# Minibinder mutations against a phage tail assembly chaperone

The target is the phage tail assembly chaperone protein, E, or 41 or 14, from Pseudomonadota.

Target sequence: MTETFKLTSPLKTHDGVVTELKLKSPKARLMIKHGDPFTIRPVKNAKGETESYEYIYNNSAMVQFAADMTGVDELILEDLSVTDFTRLRGAITNVILGLVPDKNPSEQPGI

Starting minibinder sequence: SREAEDEEDAARLRMLLLNMEPEVVAWVLLKNAGGDRELIERFIRIVERVAERNKDDPEIVRKAREVIAALRKALAEQ

This is the structural model for those sequences.
Amino acid sequence: MTETFKLTSPLKTHDGVVTELKLKSPKARLMIKHGDPFTIRPVKNAKGETESYEYIYNNSAMVQFAADMTGVDELILEDLSVTDFTRLRGAITNVILGLVPDKNPSEQPGI
Amino acid sequence: SREAEDEEDAARLRMLLLNMEPEVVAWVLLKNAGGDRELIERFIRIVERVAERNKDDPEIVRKAREVIAALRKALAEQ
């Protein structure tokens, strides 16, 4: 399964300047080789009740996942703007978790 | 096909159950559903399928039951 990820700033690659990346699904070997690119932890209040959830990223592992999933060399990906890297990291996270980027696309009430 | 999509989701859910706290798994599924009751009910059915297929692994069964309880609670609160 491949998803399209649009950049806000063009990225110069060996094959030319691109404005979007294609994200394929990662293989299990990426976690074995590079470790987990993120984990999720509940944040508890003083009563022990969960009040929010925290993503904890391993950006080194994340860039390795990004390189494998996009086919773009990791050194080139390290030239992404902070904005686009953060957005890409979220998209990769959603692919791994099986989240569809726009789960609530309806714009009509009552549907 | 629908069966192929359900099988992919079951495999992903098994992986999530193995690697994350059940509370986190439920939260991920509820984010994925985006408030859509029909999707939440679908996720319950798939987690039940994972539990049945892994009934000899008490840790997976325990986590699956906790996820299902959290999803049903979320349905009741909508």

All structures and binding effects described here are computed predictions, not measurements.

## Design 1: E23S

The starting binder is changed by E23S, and the predicted result is weaker binding. Serine shortens this helix 2 side chain and removes its negative charge. Neither version can be placed reliably on the target, so there are no contacts to explain the difference. The starting sequence stays in place.

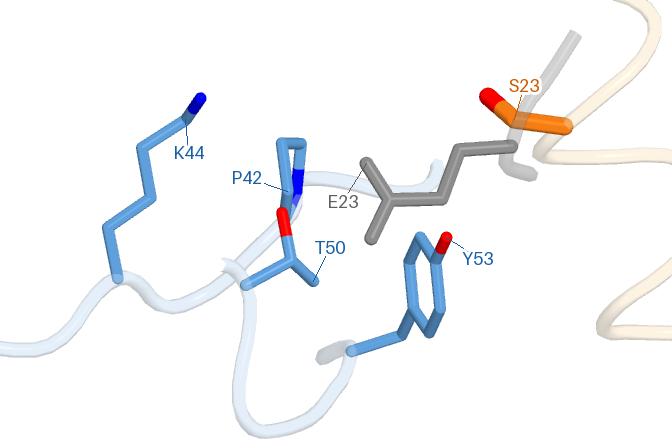
Binder mutation E23S, with the old side chain in gray, the new one in orange and target residues P42, K44, T50 and Y53 in blue. These views use one predicted model apiece and draw its polar contacts as dashes; a bond that most other predictions lack is treated as absent in the text.

## Design 2: D9L

The D9L variant, modelled in complex with the target, appears to be a stronger binder than the start. Where the aspartate version has no dependable pose, the new leucine in helix 1 rests against target L99. A nonpolar side chain probably suits this neighbour because it can be buried without the cost of stripping water from a charge. D9L is carried forward.

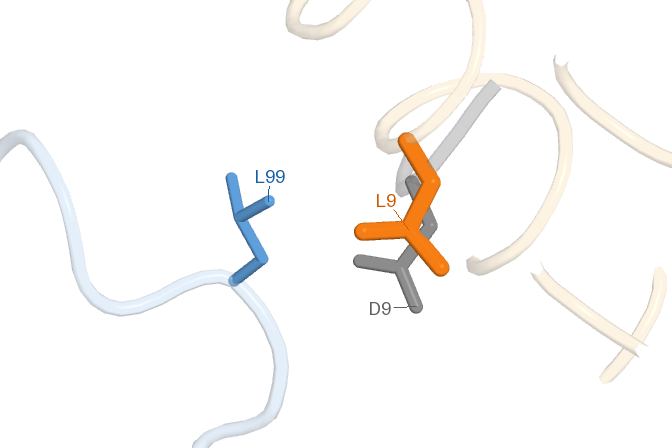
Binder mutation D9L, shown with target L99.

## Design 3: E23L

Next is E23L, which is predicted to reduce binding sharply. In the best design so far, binder E23 lies against target P42 and T50, forms a salt bridge with K44 and hydrogen-bonds to T50. Leucine has similar bulk but can make neither polar interaction, which may be why the complex no longer models reliably. The binder keeps E23.

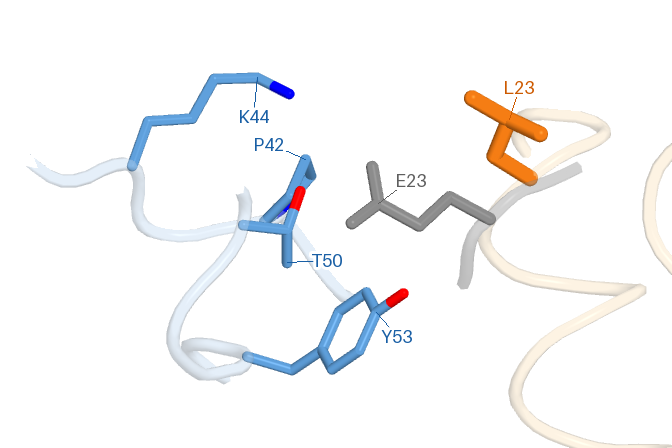
Binder mutation E23L, shown with target P42, K44, T50 and Y53.

## Design 4: L9R+F43W

Together, L9R+F43W push predicted binding downward. Beforehand, binder L9 contacts target L99, and binder F43 in helix 3 contacts target V100. Afterward, the binder's placement is uncertain. Arginine brings a charge to a nonpolar contact and tryptophan needs more room than phenylalanine, so either or both could be responsible. Neither mutation is kept.

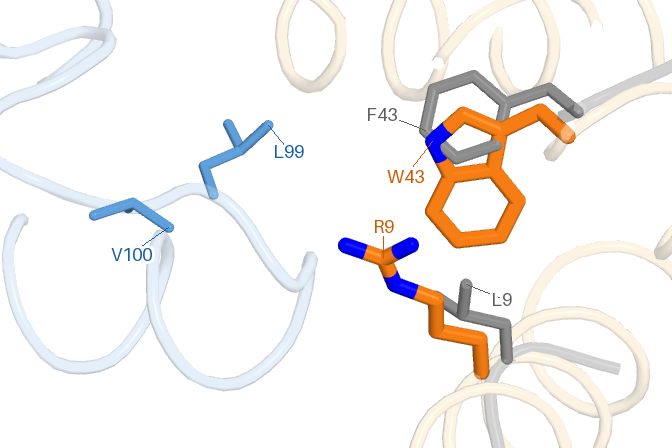
Binder mutations L9R+F43W, shown with target L99 and V100.

## Design 5: N19R

For N19R, computed affinity improves over the best design so far. The asparagine in binder helix 1 only grazes target D36 and T39. Arginine reaches target M31 and D36 and forms a salt bridge with the aspartate, although binder V24 loses a contact with target R41. A long, positive side chain seems well matched to this acidic loop residue. N19R is carried forward with D9L.

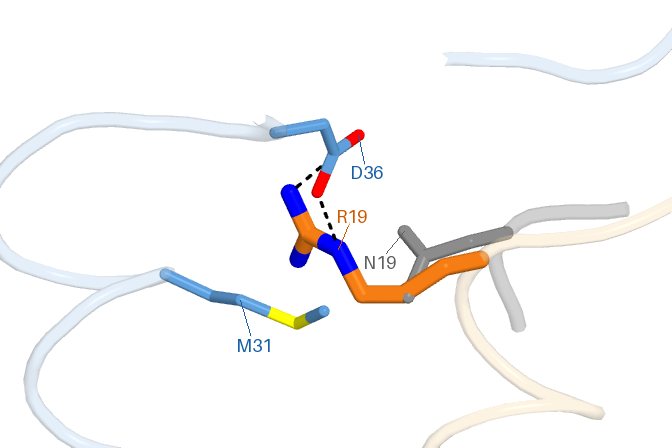
Binder mutation N19R, shown with target M31 and D36.

## Design 6: L9F+E23T

When it comes to L9F+E23T, predicted binding gets much worse. The mutations replace the leucine that meets target L99 and the glutamate that contacts target P42, pairs with K44 and hydrogen-bonds to T50 and Y53. No trustworthy pose remains. Threonine is short and cannot form a salt bridge, but this design does not separate that loss from the added bulk at binder position 9. Both mutations are dropped.

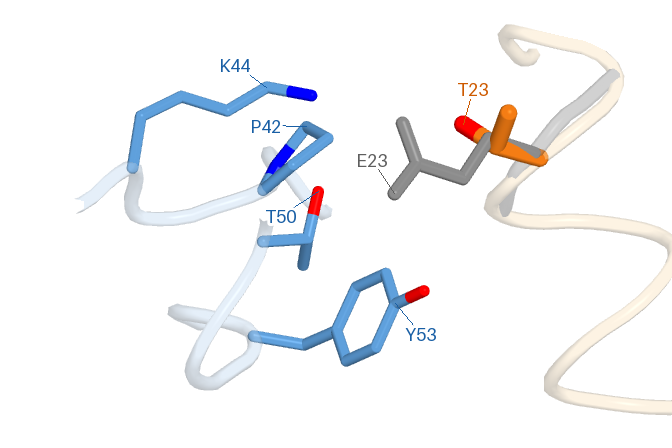
Binder mutation E23T, with the variant laid onto the earlier design's pose and target P42, K44, T50 and Y53 drawn.

## Design 7: N32G

Changing the binder by N32G brings a large predicted loss of binding. N32, in binder helix 2, hydrogen-bonds to the backbone of target L97 and L99 and also sits against L99. Glycine leaves only a faint contact with target V100. The likely cost is the missing amide, which satisfies polar backbone groups along an otherwise greasy stretch, and glycine may also loosen the helix. The binder keeps N32.

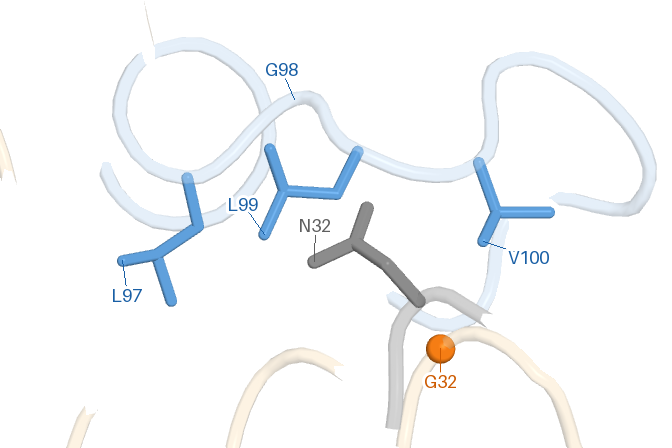
Binder mutation N32G, shown with target L97, G98, L99 and V100.

## Design 8: A4E+L29V

Modelled with the target, A4E+L29V seems to bind more strongly than the best design so far. Binder position 4, in helix 1, makes no lasting target contact as either residue, and position 29, in helix 2, only brushes target L99 before and after. Elsewhere, binder F43 gains contact with target L99, binder R12 and L16 lose their close contact with it, and binder L39 loses target V100. These changes do not clearly explain the gain, and neither mutation can be credited alone. Both are carried forward.

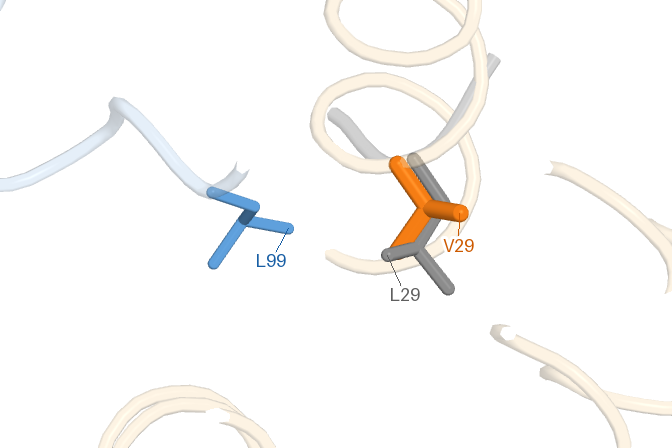
Binder mutation L29V, shown with target L99.

## Design 9: L9E

The prediction for L9E is greatly reduced binding. The leucine's contact with target L99 gives way to a marginal one between glutamate and target G98, and the binder shifts. Its E5, E8 and R12 pick up contacts with target M1, K27 and P26, respectively. Meanwhile binder R12 loses its hydrogen bond to the target G98 backbone, and binder E23 parts from target P42 and K44. As with the original aspartate, a charge seems poorly suited here, and the binder keeps L9.

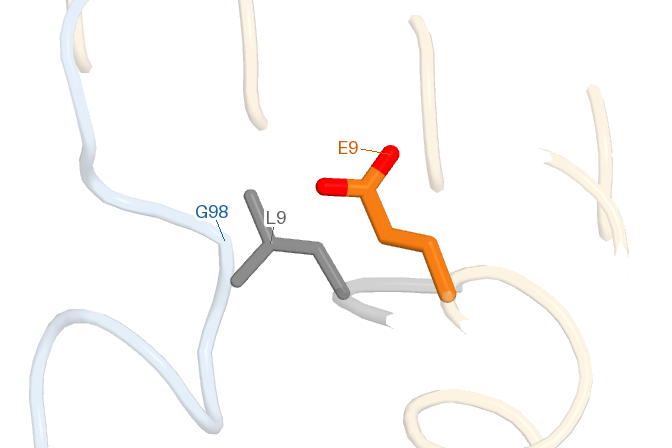
Binder mutation L9E, with the old binder laid onto the new pose and target G98 drawn.

## Design 10: E23P

E23P pushes modelled binding steeply downward. Binder E23 touches target P42 and T50, forms the salt bridge with K44 and hydrogen-bonds to T50 and Y53, whereas the proline variant has no well-defined placement. Proline cannot supply those polar interactions and also restricts the backbone, so both effects may contribute. The mutation is not kept.

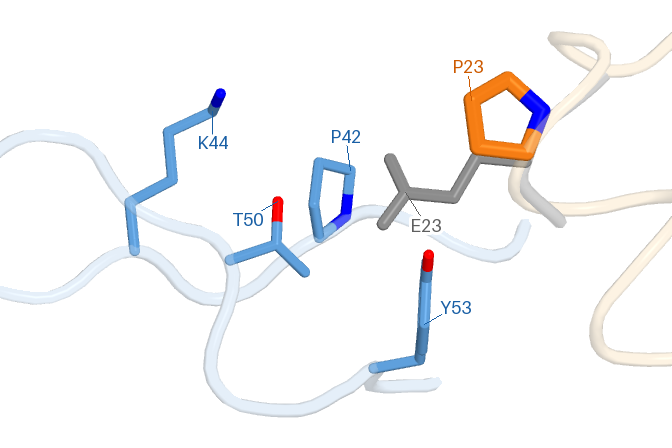
Binder mutation E23P, shown with target P42, K44, T50 and Y53.

## Design 11: L16F

With L16F, predicted affinity rises above that of the best design so far. Leucine at this helix 1 position only just reaches target L97 and L99, while phenylalanine fits closely against both. Binder L13 also gains contact with target L99, and binder E23 with target Y53. The larger ring plausibly fills space that leucine leaves open over the nonpolar patch. L16F is carried forward.

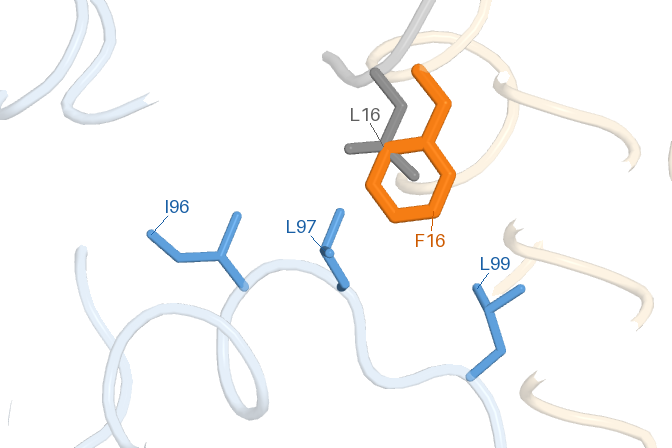
Binder mutation L16F, shown with target I96, L97 and L99.

## Design 12: E23P

When E23P is made in the binder that now carries F16, predicted binding gets worse. This time a pose is found, but it is displaced. Proline merely skims target Y53, in place of the glutamate's interactions with target P42, K44, T50 and Y53. Binder M15 also loses target M31, and binder V24 loses target P42, which suggests that E23 helps hold the wider interface in position. The glutamate stays.

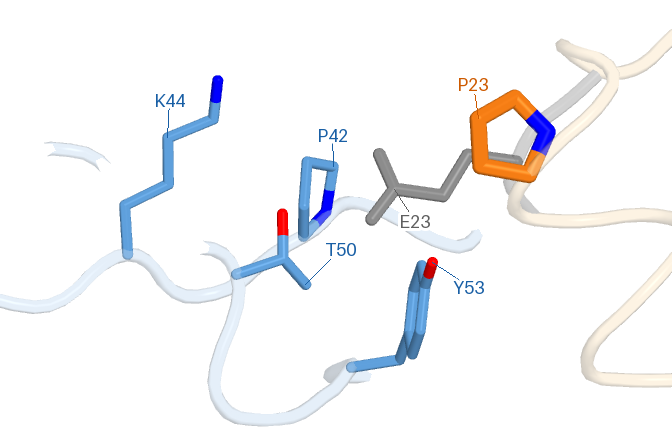
Binder mutation E23P, drawn with target P42, K44, T50 and Y53.

## Design 13: R19K

The binder is changed by R19K, with essentially no net effect on predicted binding. Lysine preserves the salt bridge that arginine makes with target D36 and also lies against that residue. The position appears to need a positive charge on a long side chain, which either residue provides. The best design so far keeps R19.

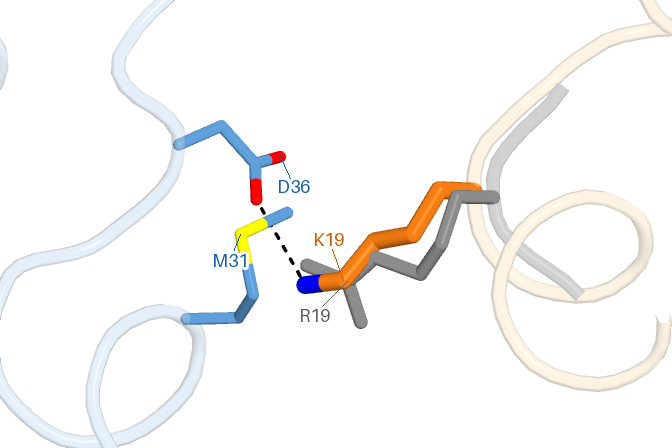
Binder mutation R19K, shown with target M31 and D36.

## Design 14: L9F

In the modelled complex, L9F on its own appears to give a weaker binder. Phenylalanine contacts target L99 just as leucine does, and binder R19 adds a close contact with target D36, so the contacts do not explain the decline. The rigid ring may simply fit this spot less well, even though the same substitution is favored at binder position 16. The binder keeps L9.

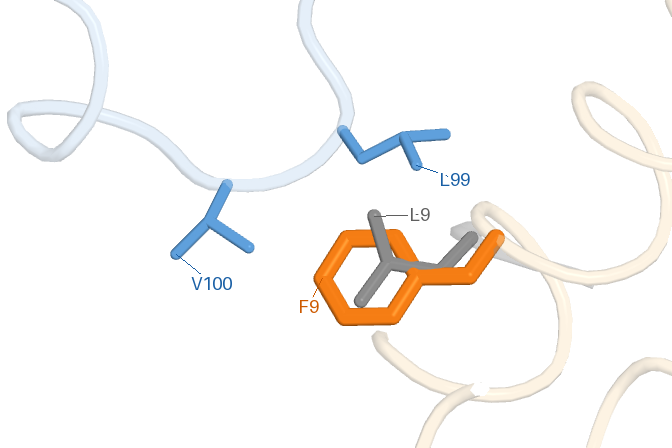
Binder mutation L9F, shown with target L99 and V100.

## Design 15: E23L

E23L comes up again, now in the F16 binder, and is predicted to reduce binding severely. The glutamate's salt bridge to target K44, hydrogen bonds to T50 and Y53 and contact with P42 give way to a complex that cannot be modelled with confidence. The mutations gained since design 3 apparently do not make this polar network dispensable. E23L is again dropped.

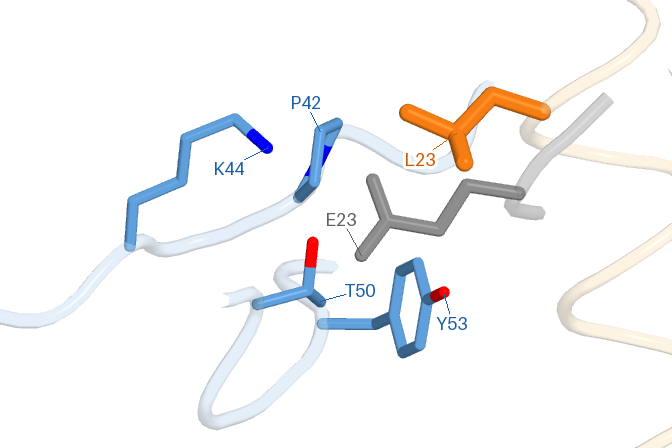
Binder mutation E23L, drawn with target P42, K44, T50 and Y53.

## Design 16: V28E

V28E drives predicted binding far downward. The valine in binder helix 2 rests against target L97, and with glutamate there the binder finds no convincing pose. Burying a carboxylate against a leucine is costly, which is the likely reason. The same side chain that suits the polar surroundings of binder position 23 seems out of place here, and V28 stays.

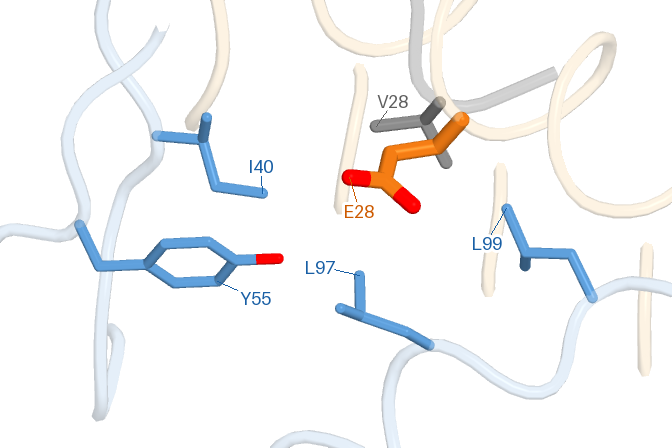
Binder mutation V28E, shown with target I40, Y55, L97 and L99.

## Design 17: L9E+N32L

For L9E+N32L, computed affinity falls far below the best design so far. Binder position 9 goes from touching target L99 to having no stable partner. Leucine at binder position 32 contacts target G98 and L99 but cannot reproduce the asparagine's hydrogen bonds to the target L97 and L99 backbone.

The binder moves, bringing its R19 against target D36 and its K31 against target L99. Binder R12 loses hydrogen bonds to the backbone of target V95 and G98, and binder L13 loses target L99. L9E alone is already very unfavorable in design 9, so the share due to N32L is unknown. Neither is kept.

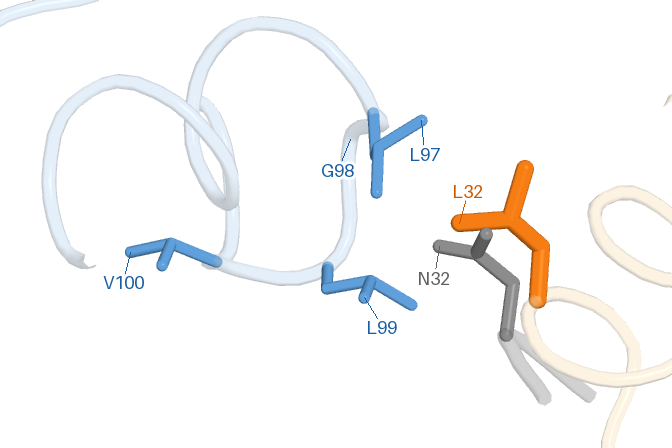
Binder mutation N32L, shown with target L97, G98, L99 and V100.

## Design 18: L13Y

In the case of L13Y, binding is expected to get worse. The leucine in helix 1 contacts target L99, but tyrosine finds no consistent partner and the binder repositions. Binder R19, M20 and K31 gain contacts with target D36, I40 and L99, respectively. However, binder L9 leaves target L99, and binder R12 loses hydrogen bonds to the target V95 and I96 backbone. Tyrosine may be too large or too polar for this space, and the binder keeps L13.

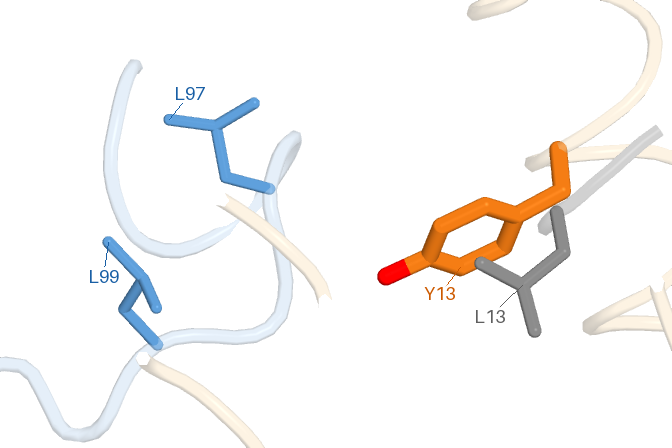
Binder mutation L13Y, shown with target L97 and L99.

## Design 19: K31Y

Changing the binder by K31Y heavily impairs predicted binding. The lysine in helix 2 makes only a glancing contact with target P109, whereas tyrosine settles against target Y55 in an altered pose. Binder R2 and E8 form salt bridges with target D102 and K27, respectively, and binder L9 moves to target G98. At the same time, binder L9 and L13 both lose target L99, and binder R12 loses its hydrogen bond to the target G98 backbone. The new contacts seem not to repay this disruption, and K31Y is dropped.

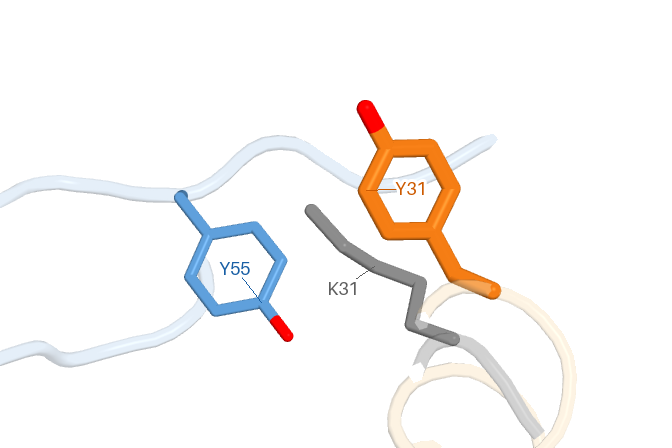
Binder mutation K31Y, with the old binder laid onto the new pose and target Y55 drawn.

## A4E+D9L+L16F+N19R+L29V

The best design overall is design 11, which carries A4E+D9L+L16F+N19R+L29V. It is predicted to bind far better than the start, and its interface is modelled with confidence.

Final sequence: SREEEDEELAARLRMFLLRMEPEVVAWVVLKNAGGDRELIERFIRIVERVAERNKDDPEIVRKAREVIAALRKALAEQ

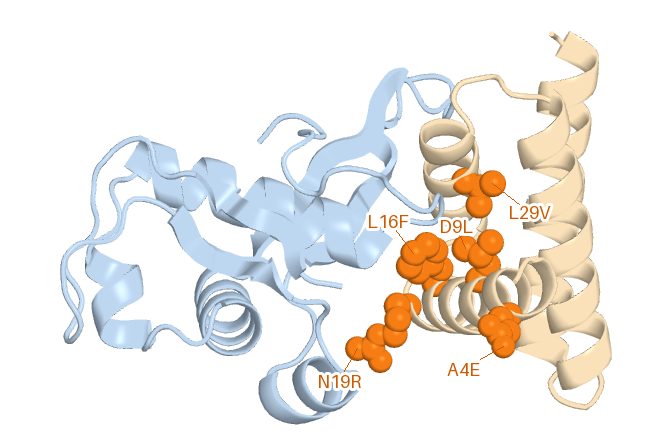
The whole final complex, with the target in pale blue, the binder in pale orange and the side chains that differ from the start as orange spheres.

## What this target wants from a binder

The predictions favor a closely fitted nonpolar surface over target L97 and L99, supplied by binder L9, L13, F16, V28 and F43. The preferred size depends on the position: phenylalanine outranks leucine at 16, while leucine outranks phenylalanine at 9 and tyrosine at 13. The target backbone in this region also takes polar partners, with binder R12 hydrogen-bonding to target V95, I96 and G98, and binder N32 to target L97 and L99.

On the target's strands and the adjoining loop, the predictions favor glutamate at binder position 23, where it engages target P42, K44, T50 and Y53. Every replacement tried there fares worse. Binder E21, V24 and W27 between them cover target I40, P42, Y53 and Y55, and binder M15 meets target M31, although none of these binder positions is varied. Opposite target D36, arginine and lysine at binder position 19 serve about equally well.

The changes to avoid in the binder, on these predictions, are acidic residues at 9 or 28, loss of the glutamate at 23, glycine at 32 and tyrosine at 13 or 31. New contacts alone are a poor guide, since every design here that gains them by shifting to a different pose is predicted to bind less well.